The starting design is a 78-residue helical minibinder, modelled against subunit H of an archaeal DNA-directed RNA polymerase.

Target sequence: MMGHQWVPKHRLMKEDEVLALLAKYGIRKNQLPKMLDGDPMAMLVGAKPGDVIEITRVRETSGENKYYRVVVRSLME

Starting design: SAARRFFERNGELAAINYLAILAYPEDMLELDERFKELVDRHLSPELREEARRLAEEARSGSLEEAARRFVEVVRARS

Here is the predicted structure of the unmutated complex.
């Protein structure tokens, strides 16, 4: 049932880290892929709408790859 | 070109997240389909195939570097 694939690490980013990320890439939060606040991983890390989650995958060789999602509130139903 | 203009407006981080979706399809959320479709709409079939190749390399290499290279390919071919 659980775990026939690796679940990547989810980390709630601090506000200063988010500002640095967005400034580094010259973008706004709303340009990130979305994650609903009801997503199990968003709930697990205590993320609220507007928060940014850093997702980390371990490389098969060494090191890590990171990508990002902004948490949004479900506005439907 | 549409691809070049898209990444000029959306930055390298858009390329990082797009390649992440391709590299880690098991991480894909329902909302990601809309993002992927948006990006795909701006890419030729040749660029989409290049993105898949770079995403495969990113599984064992640097995703950020692969994304930077993808943006460079977009600029060169557009």
């Amino acid at each position: 049932m659980m775990g026939h694939q690796w679940v990547p690490k989810h980390r709630l980013m601090k506000e200063d880290e988010v500002l640095a990320l967005l400034a580094k890439y010259g973008i706004r939060k709303n340009q990130l892929p979305k994650m609903l606040d009801g997503d199990p991983m968003a709930m697990l890390v205590g993320a609220k709408p507007g928060d940014v989650i850093e997702i980390t995958r371990v490389r098969e060789t060494s090191g890590e790859n990171k990508y990002y999602r902004v948490v949004v509130r479900s506005l439907m139903e | 070109s549409a691809a070049r203009r898209f990444f000029e407006r959306n930055g390298e981080l858009a390329a990082i997240n797009y390649l992440a979706i391709l590299a880690y399809p098991e991480d894909m959320l329902e909302l990601d389909e809309r993002f992927k479709e948006l990006v795909d709409r701006h890419l030729s079939p040749e660029l989409r195939e290049e993105a898949r190749r770079l995403a495969e390399e990113a599984r064992s290499g640097s995703l950020e570097e692969a994304a930077r290279r993808f943006v460079e390919v977009v600029r060169a071919r557009s």

The binder's second helix lays Leu13, Ile16 and Ala20 against a largely hydrophobic patch that includes target Tyr25, Tyr67 and Tyr68. The following loop and third helix offer acidic side chains to target Arg57 and Arg69, while the turn between the last two helices hydrogen-bonds to the target around Asn65. All structures and binding effects described here are computed, and none has been measured.

Each candidate is built from the working design, the best so far, and compared with it. Residues belong to the binder unless marked as the target's.

## Candidate 1: positions 31 and 35

Problem: Leu31 rests against target Lys34, Met35 and Leu36, and Phe35 against target Pro33. What does L31I+F35V do?

Solution: The candidate ranks far lower, with no reliable binding pose. Both new side chains branch near the backbone, which suits helices less well, and valine has less reach than phenylalanine. Either change could be responsible.

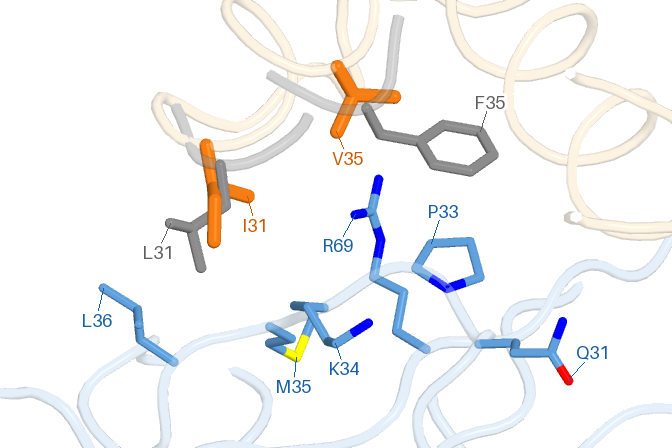
L31I+F35V near target Pro33, Lys34, Met35 and Leu36, with old side chains gray, new ones orange and target residues blue. Each close-up shows one of several predicted models, with close polar atoms joined by dashes; some don't hold up in repeat predictions, and the text doesn't count them.

## Candidate 2: position 63

Problem: Leu63 touches target Asn65 and hydrogen-bonds to it through the backbone. Can methionine stand in, as L63M?

Solution: This substitution alone is predicted to impair binding severely, and the pose becomes uncertain. Methionine is also hydrophobic, so leucine's compact, branched shape probably matters here.

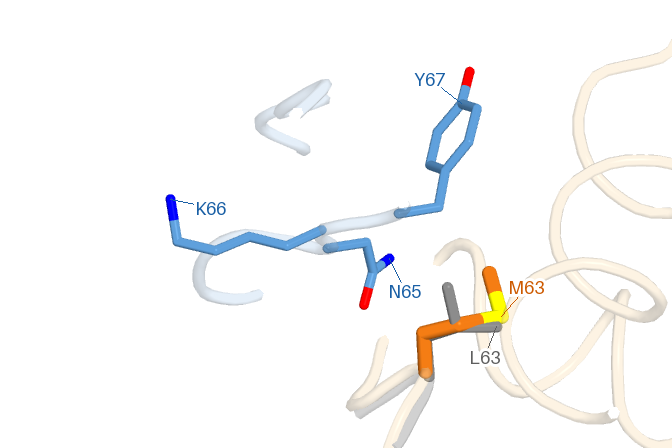
L63M beside target Asn65, Lys66 and Tyr67.

## Candidate 3: positions 61 and 62

Problem: The backbone of Gly61 bonds to target Arg59 and Asn65, which Ser62 only grazes. How does G61W+S62H fare?

Solution: It ranks much lower and cannot be placed confidently. Two rings may crowd this turn, though their separate effects are unknown.

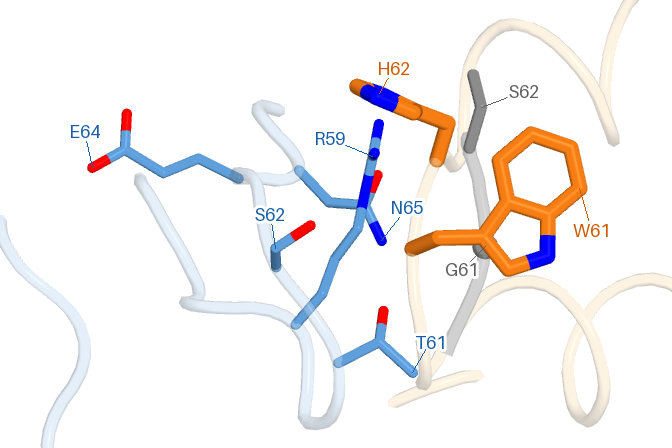
G61W+S62H laid onto the earlier pose, near target Arg59, Thr61 and Asn65.

## Candidate 4: positions 35 and 61

Problem: Phe35 lies against target Pro33, and Gly61 makes its two backbone bonds. What follows from F35Y+G61R?

Solution: The pair is predicted to improve binding and becomes the working design. Tyr35 keeps an aromatic ring against the proline, and Arg61 retains both bonds, so glycine is not required. The unchanged contacts neither explain the gain nor show which substitution supplies it.

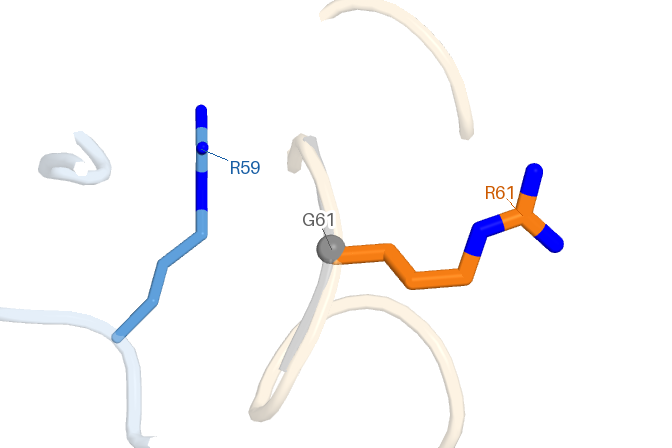
G61R beside target Arg59.

## Candidate 5: positions 13 and 27

Problem: Leu13 nestles among target Leu21, Tyr25, Ile27, Leu32 and Tyr68. Asp27 touches target Pro8, forms a salt bridge with target Arg57, and hydrogen-bonds to target Tyr67 and Arg69. What about L13T+D27H?

Solution: The ranking falls sharply, and no dependable pose emerges. Threonine brings a hydroxyl to a hydrophobic pocket, while histidine removes a negative charge beside arginines. Both are plausible costs.

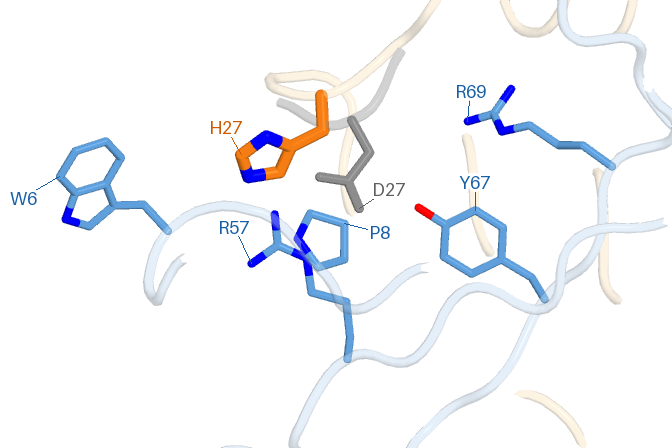
D27H laid onto the earlier pose, near target Pro8, Arg57, Tyr67 and Arg69.

## Candidate 6: positions 20 and 63

Problem: Ala20 sits against target Tyr67, and Leu63 against target Asn65. Where does A20G+L63Y rank?

Solution: Far lower, with its placement unresolved. Glycine removes a contacting methyl group and tends to loosen helices, while tyrosine may be too bulky for leucine's place.

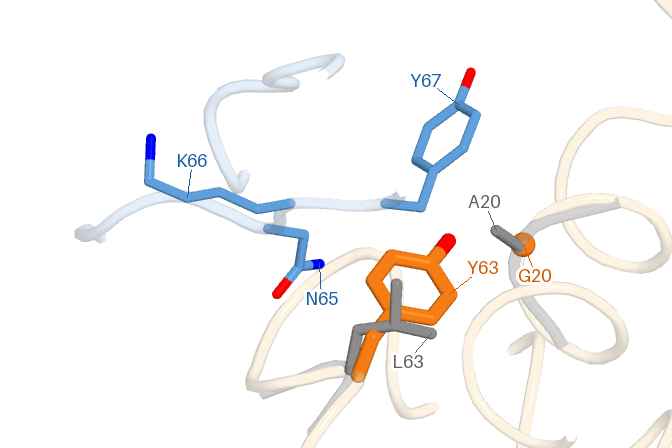
A20G+L63Y laid onto the earlier pose, beside target Asn65, Lys66 and Tyr67.

## Candidate 7: positions 35 and 58

Problem: Tyr35 covers target Pro33, and the backbone of Ala58 bonds to target Asn65. What is the effect of Y35L+A58L?

Solution: Predicted binding is greatly impaired, leaving no trustworthy pose. The proline loses its aromatic partner, and a larger residue at 58 may disturb the turn's approach to the target.

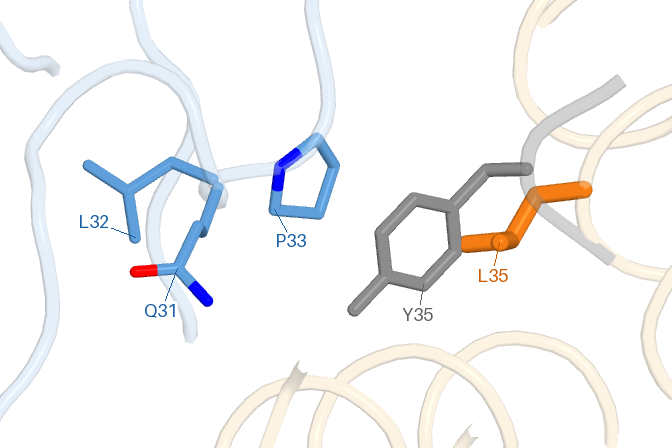
Y35L near target Gln31, Leu32 and Pro33.

## Candidate 8: positions 35 and 63

Problem: Y35E+L63R puts charges where Tyr35 meets target Pro33 and Leu63 meets target Asn65. How do they fare?

Solution: The candidate ranks far below the working design and has no settled pose. Charged groups are costly to shield from water, which could make either a poor replacement at a packing site.

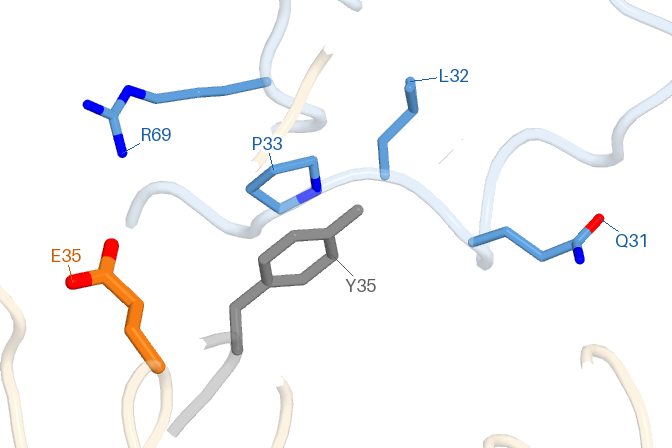
Y35E laid onto the earlier pose, near target Leu32, Pro33 and Arg69.

## Candidate 9: positions 13 and 32

Problem: Leu13 occupies the hydrophobic pocket, and Asp32 pairs with target Arg69. What does L13K+D32E bring?

Solution: It is predicted to impair binding heavily, and the arrangement of the complex is uncertain. Burying lysine's charge is the likelier cause, although the longer glutamate could also misalign the salt bridge.

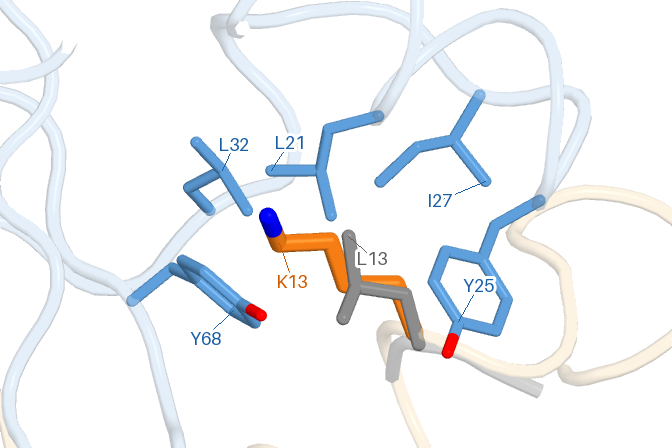
L13K laid onto the earlier pose, among target Leu21, Tyr25, Ile27, Leu32 and Tyr68.

## Candidate 10: positions 59 and 63

Problem: Binder Arg59 only brushes target Arg59 and Glu60, while Leu63 contacts target Asn65. How does R59V+L63F compare?

Solution: It ranks much lower, without a credible pose. Phenylalanine joins methionine, tyrosine and arginine as replacements for Leu63 found in poor candidates, suggesting a strict shape requirement. Valine may also weaken the fourth helix.

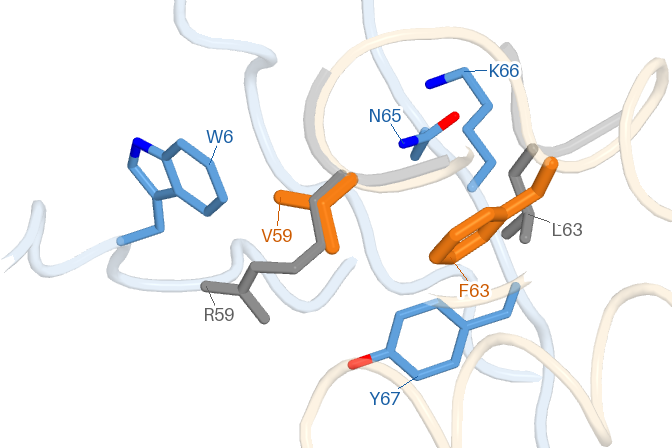
R59V+L63F near target Asn65, Lys66 and Tyr67.

## Candidate 11: positions 13 and 62

Problem: Leu13 contacts five pocket residues, whereas Ser62 hardly reaches target Arg59 and Asn65. What happens with L13V+S62T?

Solution: The ranking drops steeply, and the binder cannot be reliably positioned. Valine offers the pocket less bulk, and threonine adds a branch in the turn. This pair alone cannot tell us which matters.

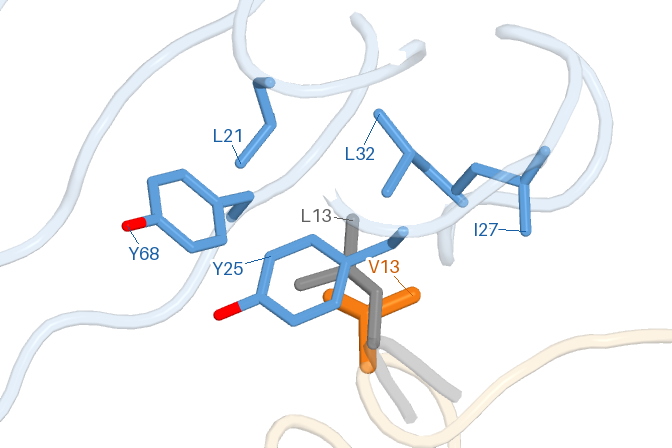
L13V among target Leu21, Tyr25, Ile27, Leu32 and Tyr68.

## Candidate 12: position 29

Problem: Leu29, in a loop, leans on target Met35 and Arg69. What does the polar substitution L29N do?

Solution: It ranks higher and is carried forward. Asn29 only lightly touches target Lys34, Met35, Asp39 and Arg69. Tyr24 gains contact with target Tyr67, and Leu31 packs against target Met35, while Asp27 loses its backbone bond to target Arg69. A smaller polar residue probably suits these charged surroundings and lets its neighbours settle.

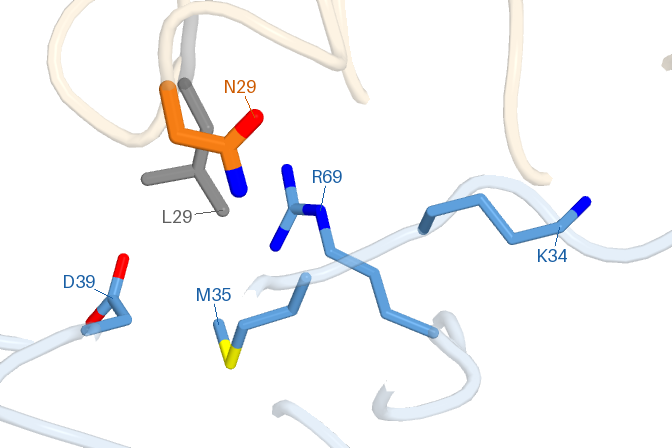
L29N near target Lys34, Met35, Asp39 and Arg69.

## Candidate 13: positions 27 and 60

Problem: Asp27 touches target Pro8 and Tyr67, hydrogen-bonds to that tyrosine and pairs with target Arg57. The backbone of Ser60 bonds to target Thr61. How does D27S+S60T fare?

Solution: The prediction is for greatly impaired binding. Thr60 keeps the backbone bond, but Ser27 manages only a hydrogen bond to target Arg57. Losing aspartate's charge and other contacts is the likelier explanation, though it is not tested separately.

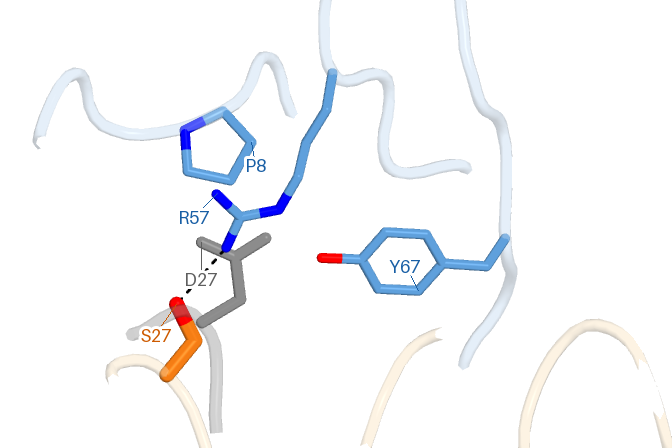
D27S beside target Pro8, Arg57 and Tyr67.

## Candidate 14: positions 59 and 61

Problem: Binder Arg59 now makes a salt bridge and a backbone-to-backbone bond with target Glu60, while Arg61 only skims target Arg59 and Asn65. What comes of R59Y+R61Q?

Solution: This candidate ranks lower. Tyr59 keeps the backbone bond but loses the salt bridge, and the backbone of Gln61 bonds to target Asn65. Removing two positive charges near the target's glutamate may be the cost.

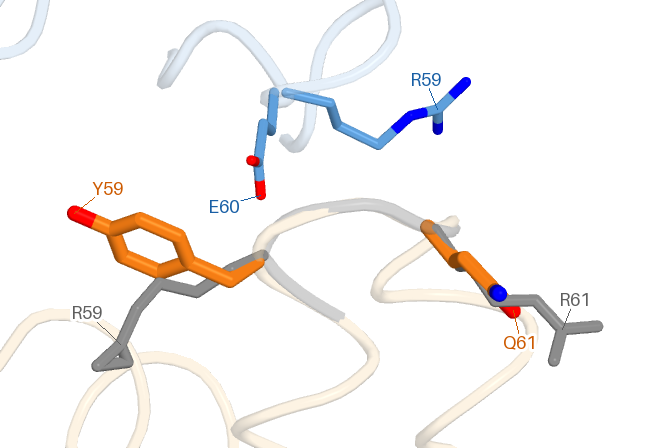
R59Y+R61Q near target Arg59 and Glu60.

## Candidate 15: positions 21 and 59

Problem: Ile21 has no consistent contact with the target, and binder Arg59 has its two links to target Glu60. Where does I21M+R59K land?

Solution: It ranks higher and becomes the working design. Met21 reaches target Pro33, plausibly extending the hydrophobic interface. Lys59 keeps the backbone bond and positive charge without the salt bridge, so that bridge appears dispensable. Neither substitution can be credited alone.

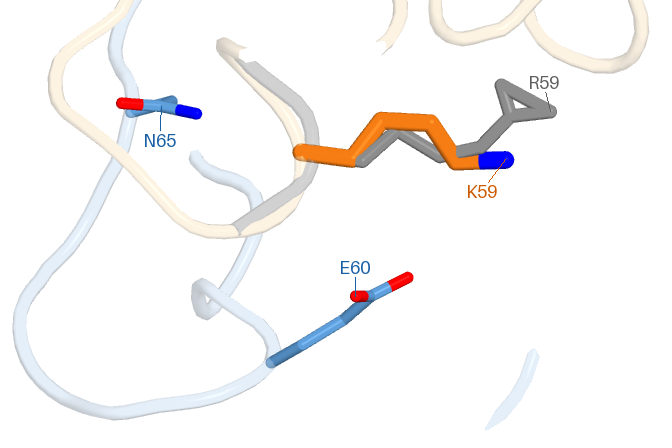
R59K beside target Glu60 and Asn65.

## Candidate 16: positions 12 and 20

Problem: Glu12 lies along target Tyr25, and Ala20 against target Tyr67. What does E12W+A20P do?

Solution: It is predicted to impair binding substantially. Both new residues touch the same tyrosines, but the binder shifts. Arg9 loses its backbone bond to target Gln31, and Leu13 parts from target Leu21 and Tyr25. Proline may distort the helix, or tryptophan may lever it away.

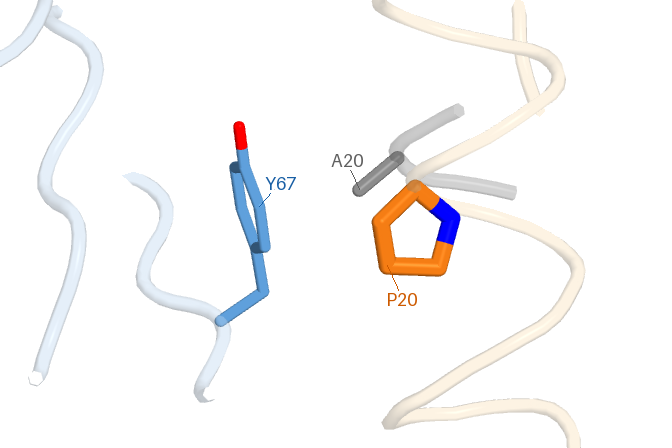
A20P beside target Tyr67.

## Candidate 17: positions 13 and 29

Problem: Leu13 still fills its pocket, and Asn29 now hydrogen-bonds to the backbone of target Lys34. How does L13V+N29D compare?

Solution: It ranks about level, so the working design stays. Val13 keeps all the pocket contacts except target Leu21. Asp29 sits near the like charge of target Asp39, and Asp27 stops packing against target Tyr67. These apparent drawbacks cost little overall. Since valine is tolerated here, S62T becomes the stronger suspect in candidate 11, although the surrounding sequence differs.

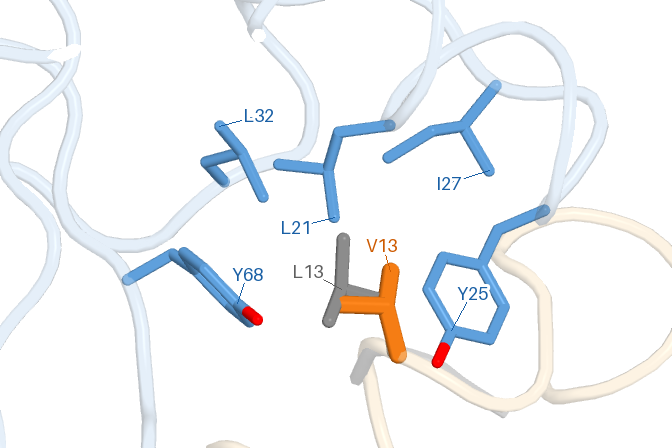
L13V within the pocket of target Leu21, Tyr25, Ile27, Leu32 and Tyr68.

## The final design

The best design is candidate 15, carrying I21M+L29N+F35Y+R59K+G61R. It ranks far higher than the start, and its interface is predicted with confidence.

Final sequence: SAARRFFERNGELAAINYLAMLAYPEDMNELDERYKELVDRHLSPELREEARRLAEEAKSRSLEEAARRFVEVVRARS

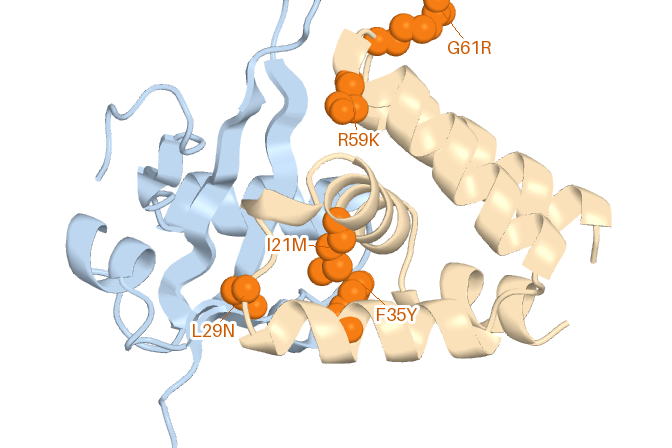
The whole final complex, with the target pale blue, the binder pale orange and side chains that differ from the start as orange spheres.

## What this target wants

The predictions favor a hydrophobic face on an intact second helix. Position 13 suits leucine, or valine in one setting, in the pocket around target Tyr25 and Tyr68, with Ile16 and Ala20 against target Tyr67. Target Pro33 is best served among these candidates by an aromatic ring at 35 alongside Met21, with Leu31 nearby.

They also favor keeping acids at 26, 27 and 32, facing target Arg57 and Arg69, with Asp27 the best supported. Asparagine is preferred to leucine at 29. Around target Glu60 and Asn65, the favored turn preserves its backbone bonds, with positive residues at 59 and 61, serine at 62 and leucine at 63.

Above all, the predictions argue against replacing Leu63, where even methionine alone is costly. Paired substitutions give less certain warnings against polar or charged residues at 13, glycine or proline at 20, losing the charge at 27 or the ring at 35, and adding bulk at 58 or 62.